# A nanobody interface on a DUF3006 protein

This site on a DUF3006 domain-containing protein from Bacillota presents two kinds of chemistry side by side. A helical stretch exposes nonpolar side chains, while the neighbouring strands and loops mix hydrophobic patches with acids and lysines. A nanobody must cover the greasy surface while accommodating charged groups that are costly to take out of water. Every structure and binding outcome here comes from computation rather than experiment.

Target sequence: MKGIIDRFEENFAIIELEDKKMINIDKNIIPKKAKEGDVINIEGDIITLNEKERERLKKEIDELTEDMWKE

Starting nanobody: QVQLQESGGGLVQAGGSLRLSCAASGYSVSNNPNGWYRQAPGKEREFVAAIDDDGSTNYADSVKGRFTISRDNAKNTVYLQMNSLKPEDTAVYYCAAVRARFSGAKVYWGQGTQVTVSS

Residues are numbered sequentially along each chain, not by an antibody scheme. Each trial ranks a variant against the parent sequence, meaning the best design so far. Mutations are always in the binder.

## The helix face and the acidic patches

Trial 1 makes Pro33→Gly/Arg101→Gly. In the parent sequence, Pro33 of CDR1 rests on target Ile61 and Thr65, and Arg101 of CDR3 forms salt bridges with target Asp6 and Glu16. Within the binder, this change decreases predicted affinity. No reliable bound structure emerges. Lost contacts and floppier loops could both contribute, and neither mutation can be singled out.

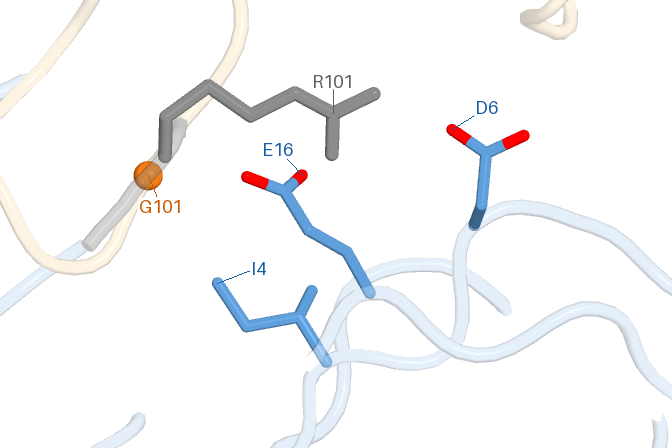
Arg101→Gly near target Ile4, Asp6 and Glu16, with the old side chain gray, the new residue orange and target residues blue. Here and below, any dashes link polar atoms that lie close in one sampled model; the discussion ignores those that don't recur across predictions.

Trial 2, Val98→Trp, replaces a CDR3 residue lying against target Ile61, Thr65 and Met68. The variant is dropped, as it is predicted to bind worse. Its placement on the target is uncertain, but an indole is probably too bulky for the space valine occupies.

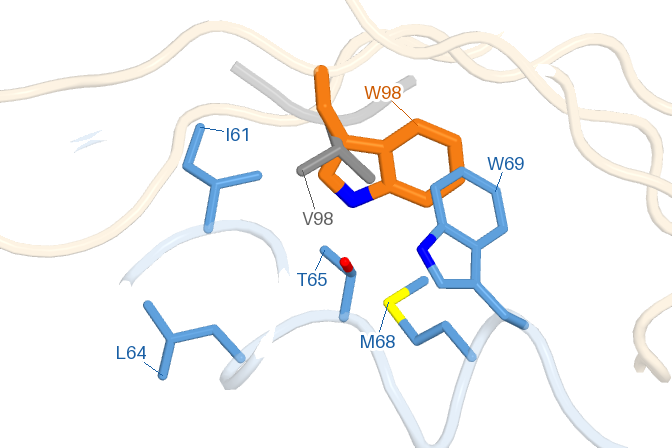
Val98→Trp beside target Ile61, Thr65 and Met68.

Trial 3 introduces Ser28→Lys/Asn31→Lys in CDR1. Both original residues meet target Glu36, Ser28 through a backbone hydrogen bond and Asn31 through packing. According to the model, the pair likely diminishes binding. There is no dependable complex to explain why, though target Lys35 may offset any attraction to the acid.

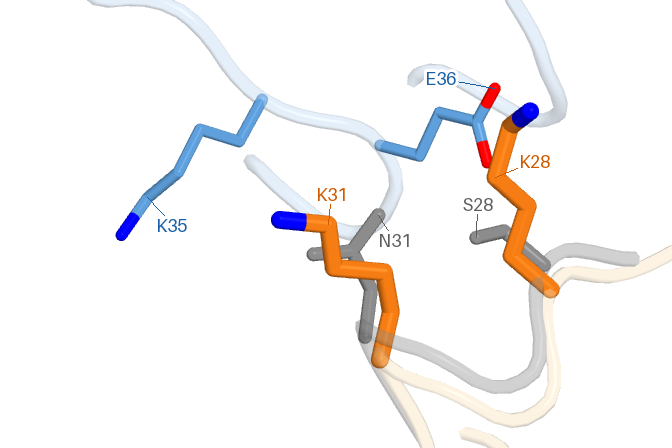
Ser28→Lys/Asn31→Lys beside target Lys35 and Glu36.

Trial 4, Gly26→Pro, alters a CDR1 residue that only grazes target Asp6 and Arg7. Predicted recognition of the target is essentially unchanged, so the parent sequence stays. Proline leans on target Arg7, a contact that seems to add little.

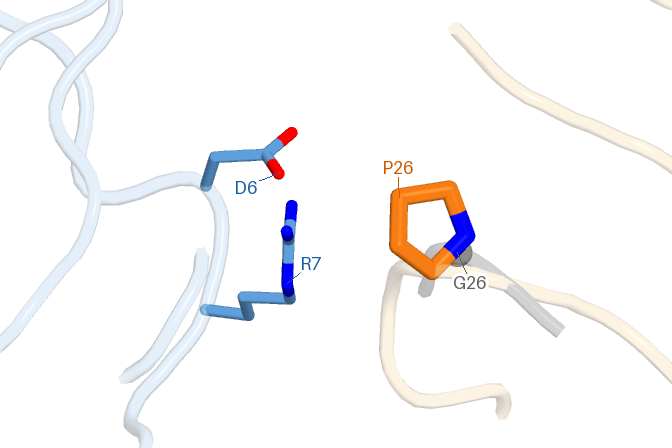
Gly26→Pro near target Asp6 and Arg7.

## CDR3 between strands and helix

Trial 5, Phe102→Val, removes a ring spread across target Lys2, Gly3, Ile4, Leu17 and Glu18. The change hardly alters computed affinity and is not kept. Valine touches target Ile4, Glu16 and Glu18, and its backbone hydrogen-bonds to Glu16. That bond may compensate for the smaller side chain and for packing lost at binder Ala100 and Arg101.

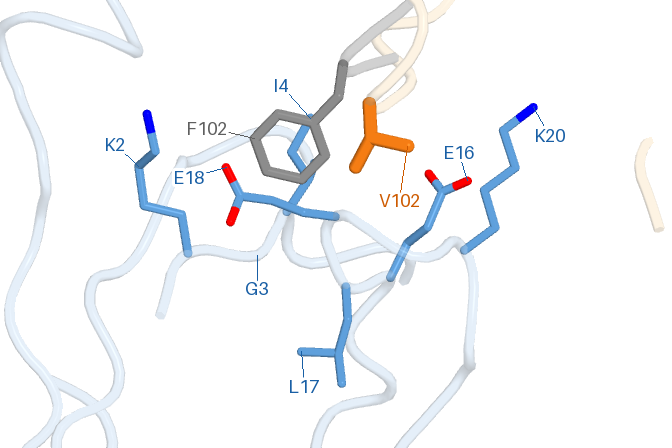
Phe102→Val among target Ile4, Glu16, Leu17 and Glu18.

Trial 6, Ala100→Met, lengthens a side chain tucked against target Leu57 and Ile61. With poorer modelled binding, the variant is set aside. It cannot be placed with confidence, and a plausible reading is that this nonpolar spot has room for little beyond a methyl group.

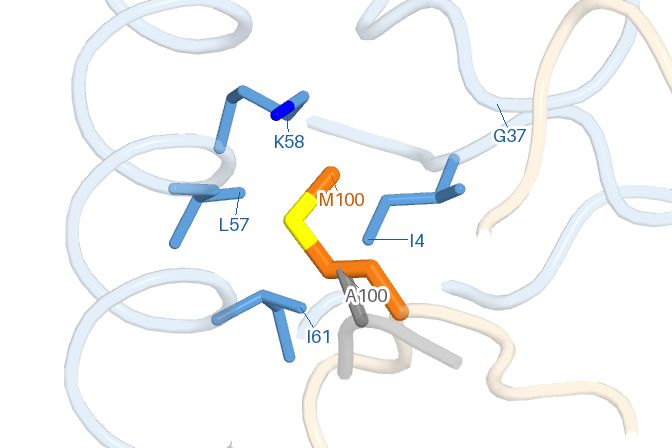
Ala100→Met near target Leu57, Lys58 and Ile61.

Trial 7, Arg101→Ser, exchanges the residue bridging target Asp6 and Glu16. The model suggests no real effect on binding, and arginine remains. Serine gives up both salt bridges but hydrogen-bonds to target Glu16, so a polar link to that acid may matter more than positive charge.

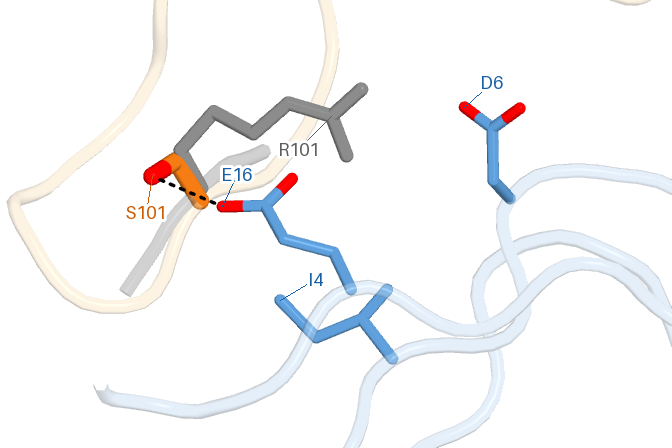
Arg101→Ser beside target Ile4, Asp6 and Glu16.

## The target's Glu36 loop and helical stretch

Trial 8 makes Asn31→Tyr, where asparagine sits against target Glu36. In this variant, predicted recognition is better, and it becomes the parent sequence. Tyrosine covers both target Lys35 and Glu36, although binder Val107 slips off target Leu64. The ring probably offers a broad surface to the hydrocarbon portions of these charged residues.

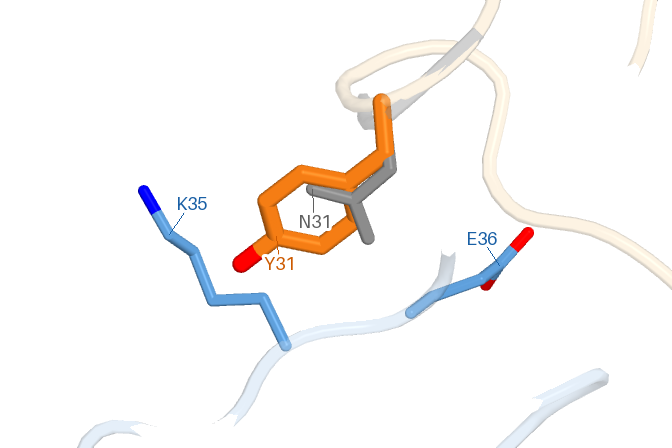
Asn31→Tyr beside target Lys35 and Glu36.

Trial 9 combines Ala100→Arg/Ala105→Gly. Ala100 contacts target Leu57 and Ile61, and Ala105 contacts target Ile61 and Leu64. The change sharply decreases predicted affinity. Arginine still reaches Ile61 but brings its charge close to target Arg54, while glycine scarcely meets the helix. Binder Asp52 also loses its hydrogen bond to target Trp69. Repulsion and lost packing may share the blame.

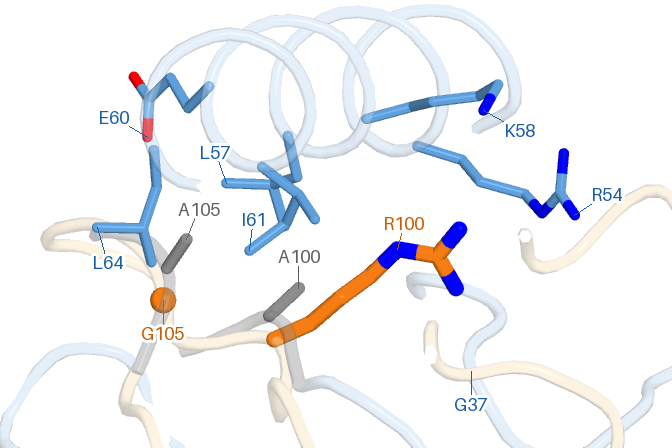
Ala100→Arg/Ala105→Gly along target Arg54, Leu57, Ile61 and Leu64.

Trial 10 makes Asp52→Phe/Asn58→Ile in CDR2. Asp52 hydrogen-bonds to target Trp69, which Asn58 only brushes. The variant is dropped, with far worse binding expected. No trustworthy bound arrangement is found. Neither new side chain can hydrogen-bond, which may matter beside the indole, but their effects are not separated.

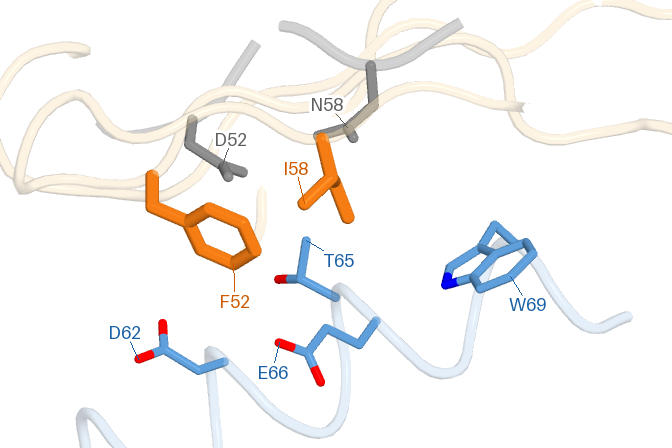
Asp52→Phe/Asn58→Ile near target Asp62, Thr65 and Trp69.

## The CDR3 tip and the CDR1 rim

Trial 11 pairs Phe102→His/Val107→Ile. Phe102 covers the patch around target Ile4 and Leu17, and Val107 touches target Met68. From what the model says, the pair likely weakens binding. Histidine adds hydrogen bonding with target Glu16 and isoleucine reaches target Leu64, yet binder Asp52 loses its bond to target Trp69 and approaches the like-charged target Asp62. Those distant costs may outweigh the local gains.

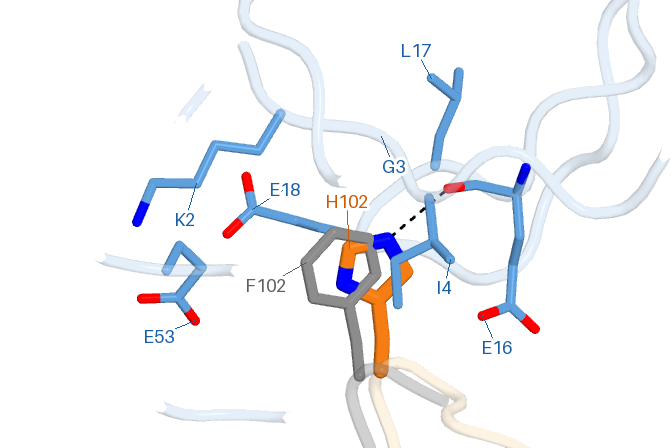
Phe102→His among target Ile4, Glu16, Leu17 and Glu18.

Trial 12, Phe102→Trp, puts a larger ring on the same patch. Modelled recognition improves, and tryptophan is carried forward. It retains phenylalanine's partners, extends to target Glu16, Lys20 and Val39, and hydrogen-bonds to the target backbone at Glu16 and Leu17. A wide nonpolar face with a hydrogen-bond donor appears to suit these strands.

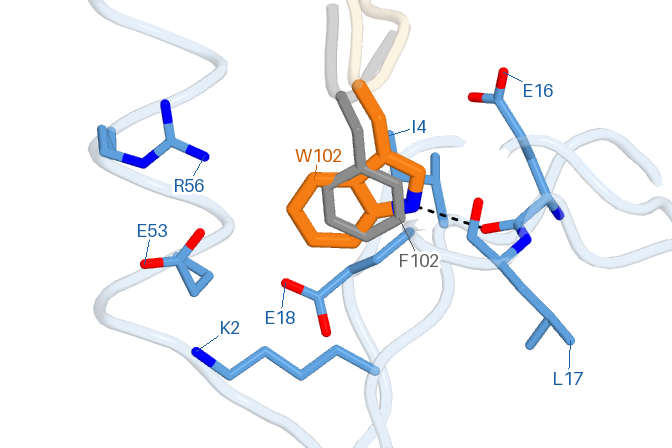
Phe102→Trp among target Lys2, Ile4, Glu16 and Leu17.

Trial 13 makes Asn34→His/Arg101→His. Asn34 has only glancing contact with target Trp69, while Arg101 pairs with target Asp6 and Glu16. The change increases predicted affinity, and both histidines join the parent sequence. His34 remains marginal to the interface, His101 packs against and hydrogen-bonds to target Glu16, and binder Val107 regains target Leu64. His101 has the more visible role, but either mutation could supply the gain.

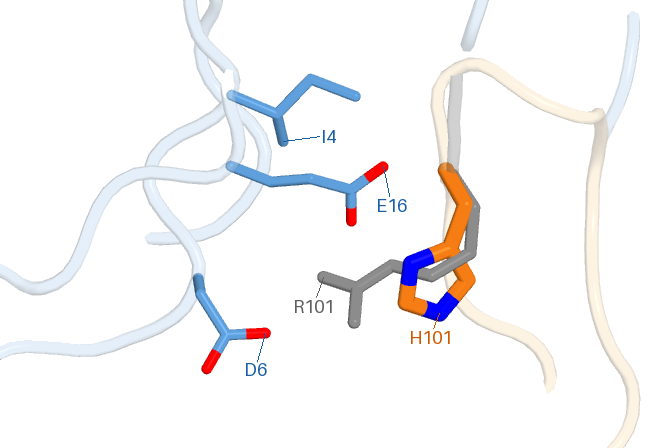
Arg101→His beside target Ile4, Asp6 and Glu16.

Trial 14, His101→Thr, replaces the ring engaging target Glu16. The variant is rejected, with much worse computed binding. Threonine hardly reaches the target, and binder Trp102 loses a backbone hydrogen bond to Glu16. Arginine, serine and histidine all make a polar link to that acid, so its loss is a likelier cause than small size alone.

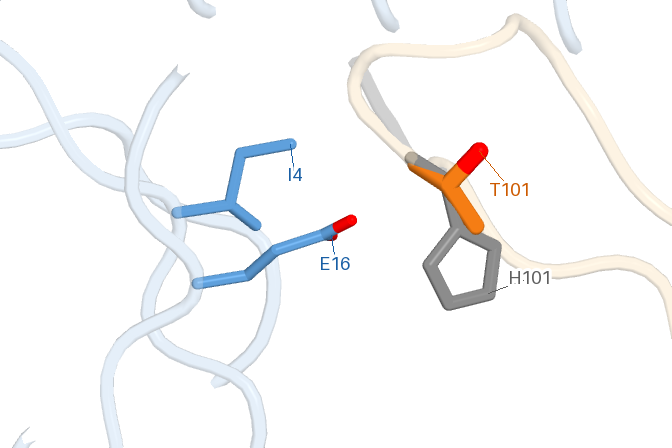
His101→Thr near target Ile4 and Glu16.

Trial 15, Ser28→Thr, adds a methyl group where the binder backbone bonds to target Glu36. By the model's account, binding is likely unaffected, and serine stays. Threonine keeps that bond and adds another to Glu36, perhaps worth little because water competes for the acid.

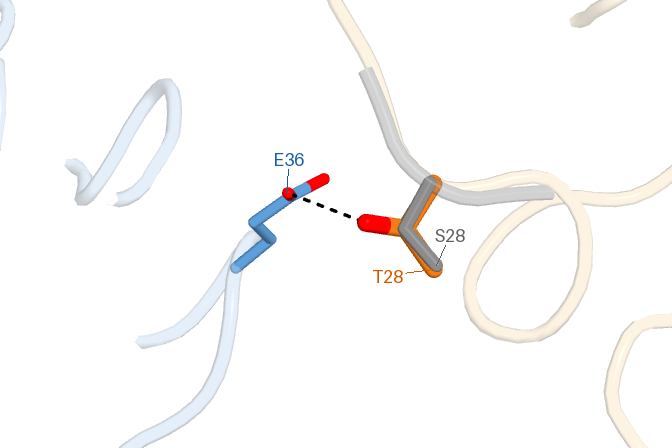
Ser28→Thr beside target Glu36.

Trial 16, Trp102→Lys, swaps the indole spanning the target's strands for a flexible, charged chain. Predicted recognition is far poorer. Lysine hydrogen-bonds to the backbone of target Lys2 and touches target Ile4, Leu17 and Glu18, but abandons Glu16 and Val39. Since valine is tolerated in an earlier parent sequence, the charge and the lost Glu16 bonding probably matter beyond the missing ring.

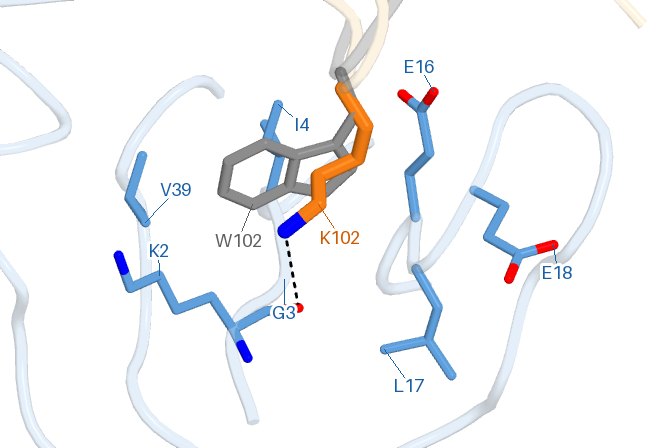
Trp102→Lys among target Lys2, Ile4, Glu16 and Val39.

## The flanks of CDR3

Trial 17, Ala105→Pro, changes a residue resting on target Ile61 and Leu64. The mutation raises the binder's expected affinity and enters the parent sequence. Proline holds both contacts and adds target Glu60, while binder Val107 releases Leu64. Its ring plausibly fills more of the helix surface and stiffens the loop.

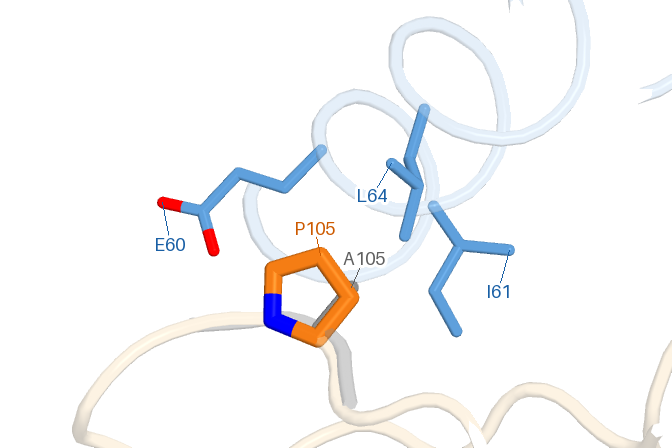
Ala105→Pro beside target Glu60, Ile61 and Leu64.

Trial 18, Arg99→Tyr, replaces a residue that forms a salt bridge with target Asp6 and hydrogen-bonds to its backbone. The variant is dropped, as it is predicted to bind far worse. Tyrosine still touches and hydrogen-bonds to Asp6, but CDR1 contacts rearrange and binder Pro33 leaves target Thr65. A neutral hydrogen bond seems a poor substitute for this charge pair.

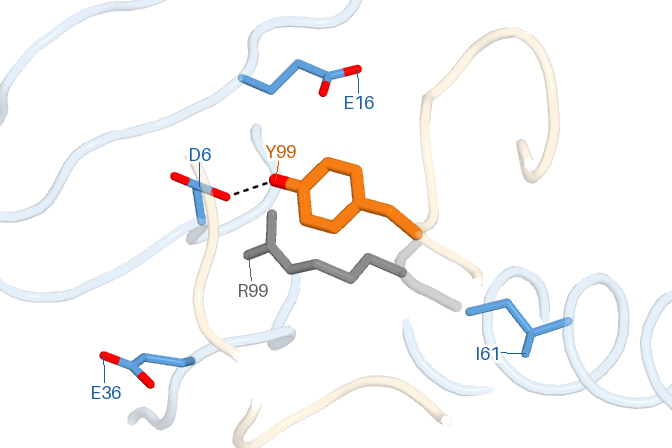
Arg99→Tyr near target Asp6, Glu16 and Glu36.

Trial 19 makes Ser103→Phe/Val107→Leu. Ser103 lies just within reach of target Lys20, and Val107 sits on target Met68. The model indicates that the pair likely diminishes binding. Phenylalanine settles against Lys20 and leucine keeps Met68, but binder Val98 trades Met68 for target Leu64. Disturbed helix packing is possible, though the contacts give no clear explanation.

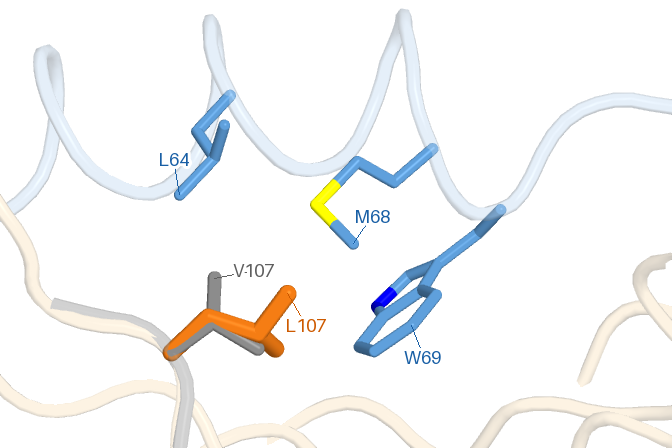
Val107→Leu near target Leu64, Met68 and Trp69.

## The interface as a whole

The highest-ranked design comes from trial 17 and carries Asn31→Tyr/Asn34→His/Arg101→His/Phe102→Trp/Ala105→Pro. It is predicted to bind far better than the starting nanobody, with a confidently modelled interface.

Final sequence: QVQLQESGGGLVQAGGSLRLSCAASGYSVSYNPHGWYRQAPGKEREFVAAIDDDGSTNYADSVKGRFTISRDNAKNTVYLQMNSLKPEDTAVYYCAAVRAHWSGPKVYWGQGTQVTVSS

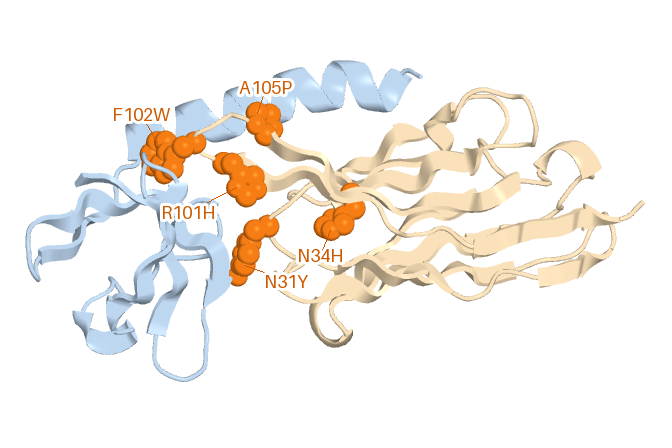
The final complex, with the target pale blue, the binder pale orange and side chains that differ from the start as orange spheres.

At the target's strands, the predictions favor a broad aromatic at binder position 102, best supplied by tryptophan, along with Arg99 opposite target Asp6. Binder position 101 appears to need a polar side chain that engages target Glu16, with histidine preferred when accompanied by binder His34. On the loop bearing target Lys35 and Glu36, they favor the ring of binder Tyr31.

Along the helix, the favored binder residues are compact and nonpolar: Pro33, Val98, Ala100, Pro105 and Val107. Binder Tyr37, Phe47 and Ala50, none of them varied here, surround target Trp69, while binder Asp52 and Asn58 hydrogen-bond to it. The predictions argue against extra bulk at binder positions 98 and 100, tyrosine at 99, threonine at 101 and lysine at 102, and against paired lysines at 28 and 31 or paired hydrophobic replacements at 52 and 58.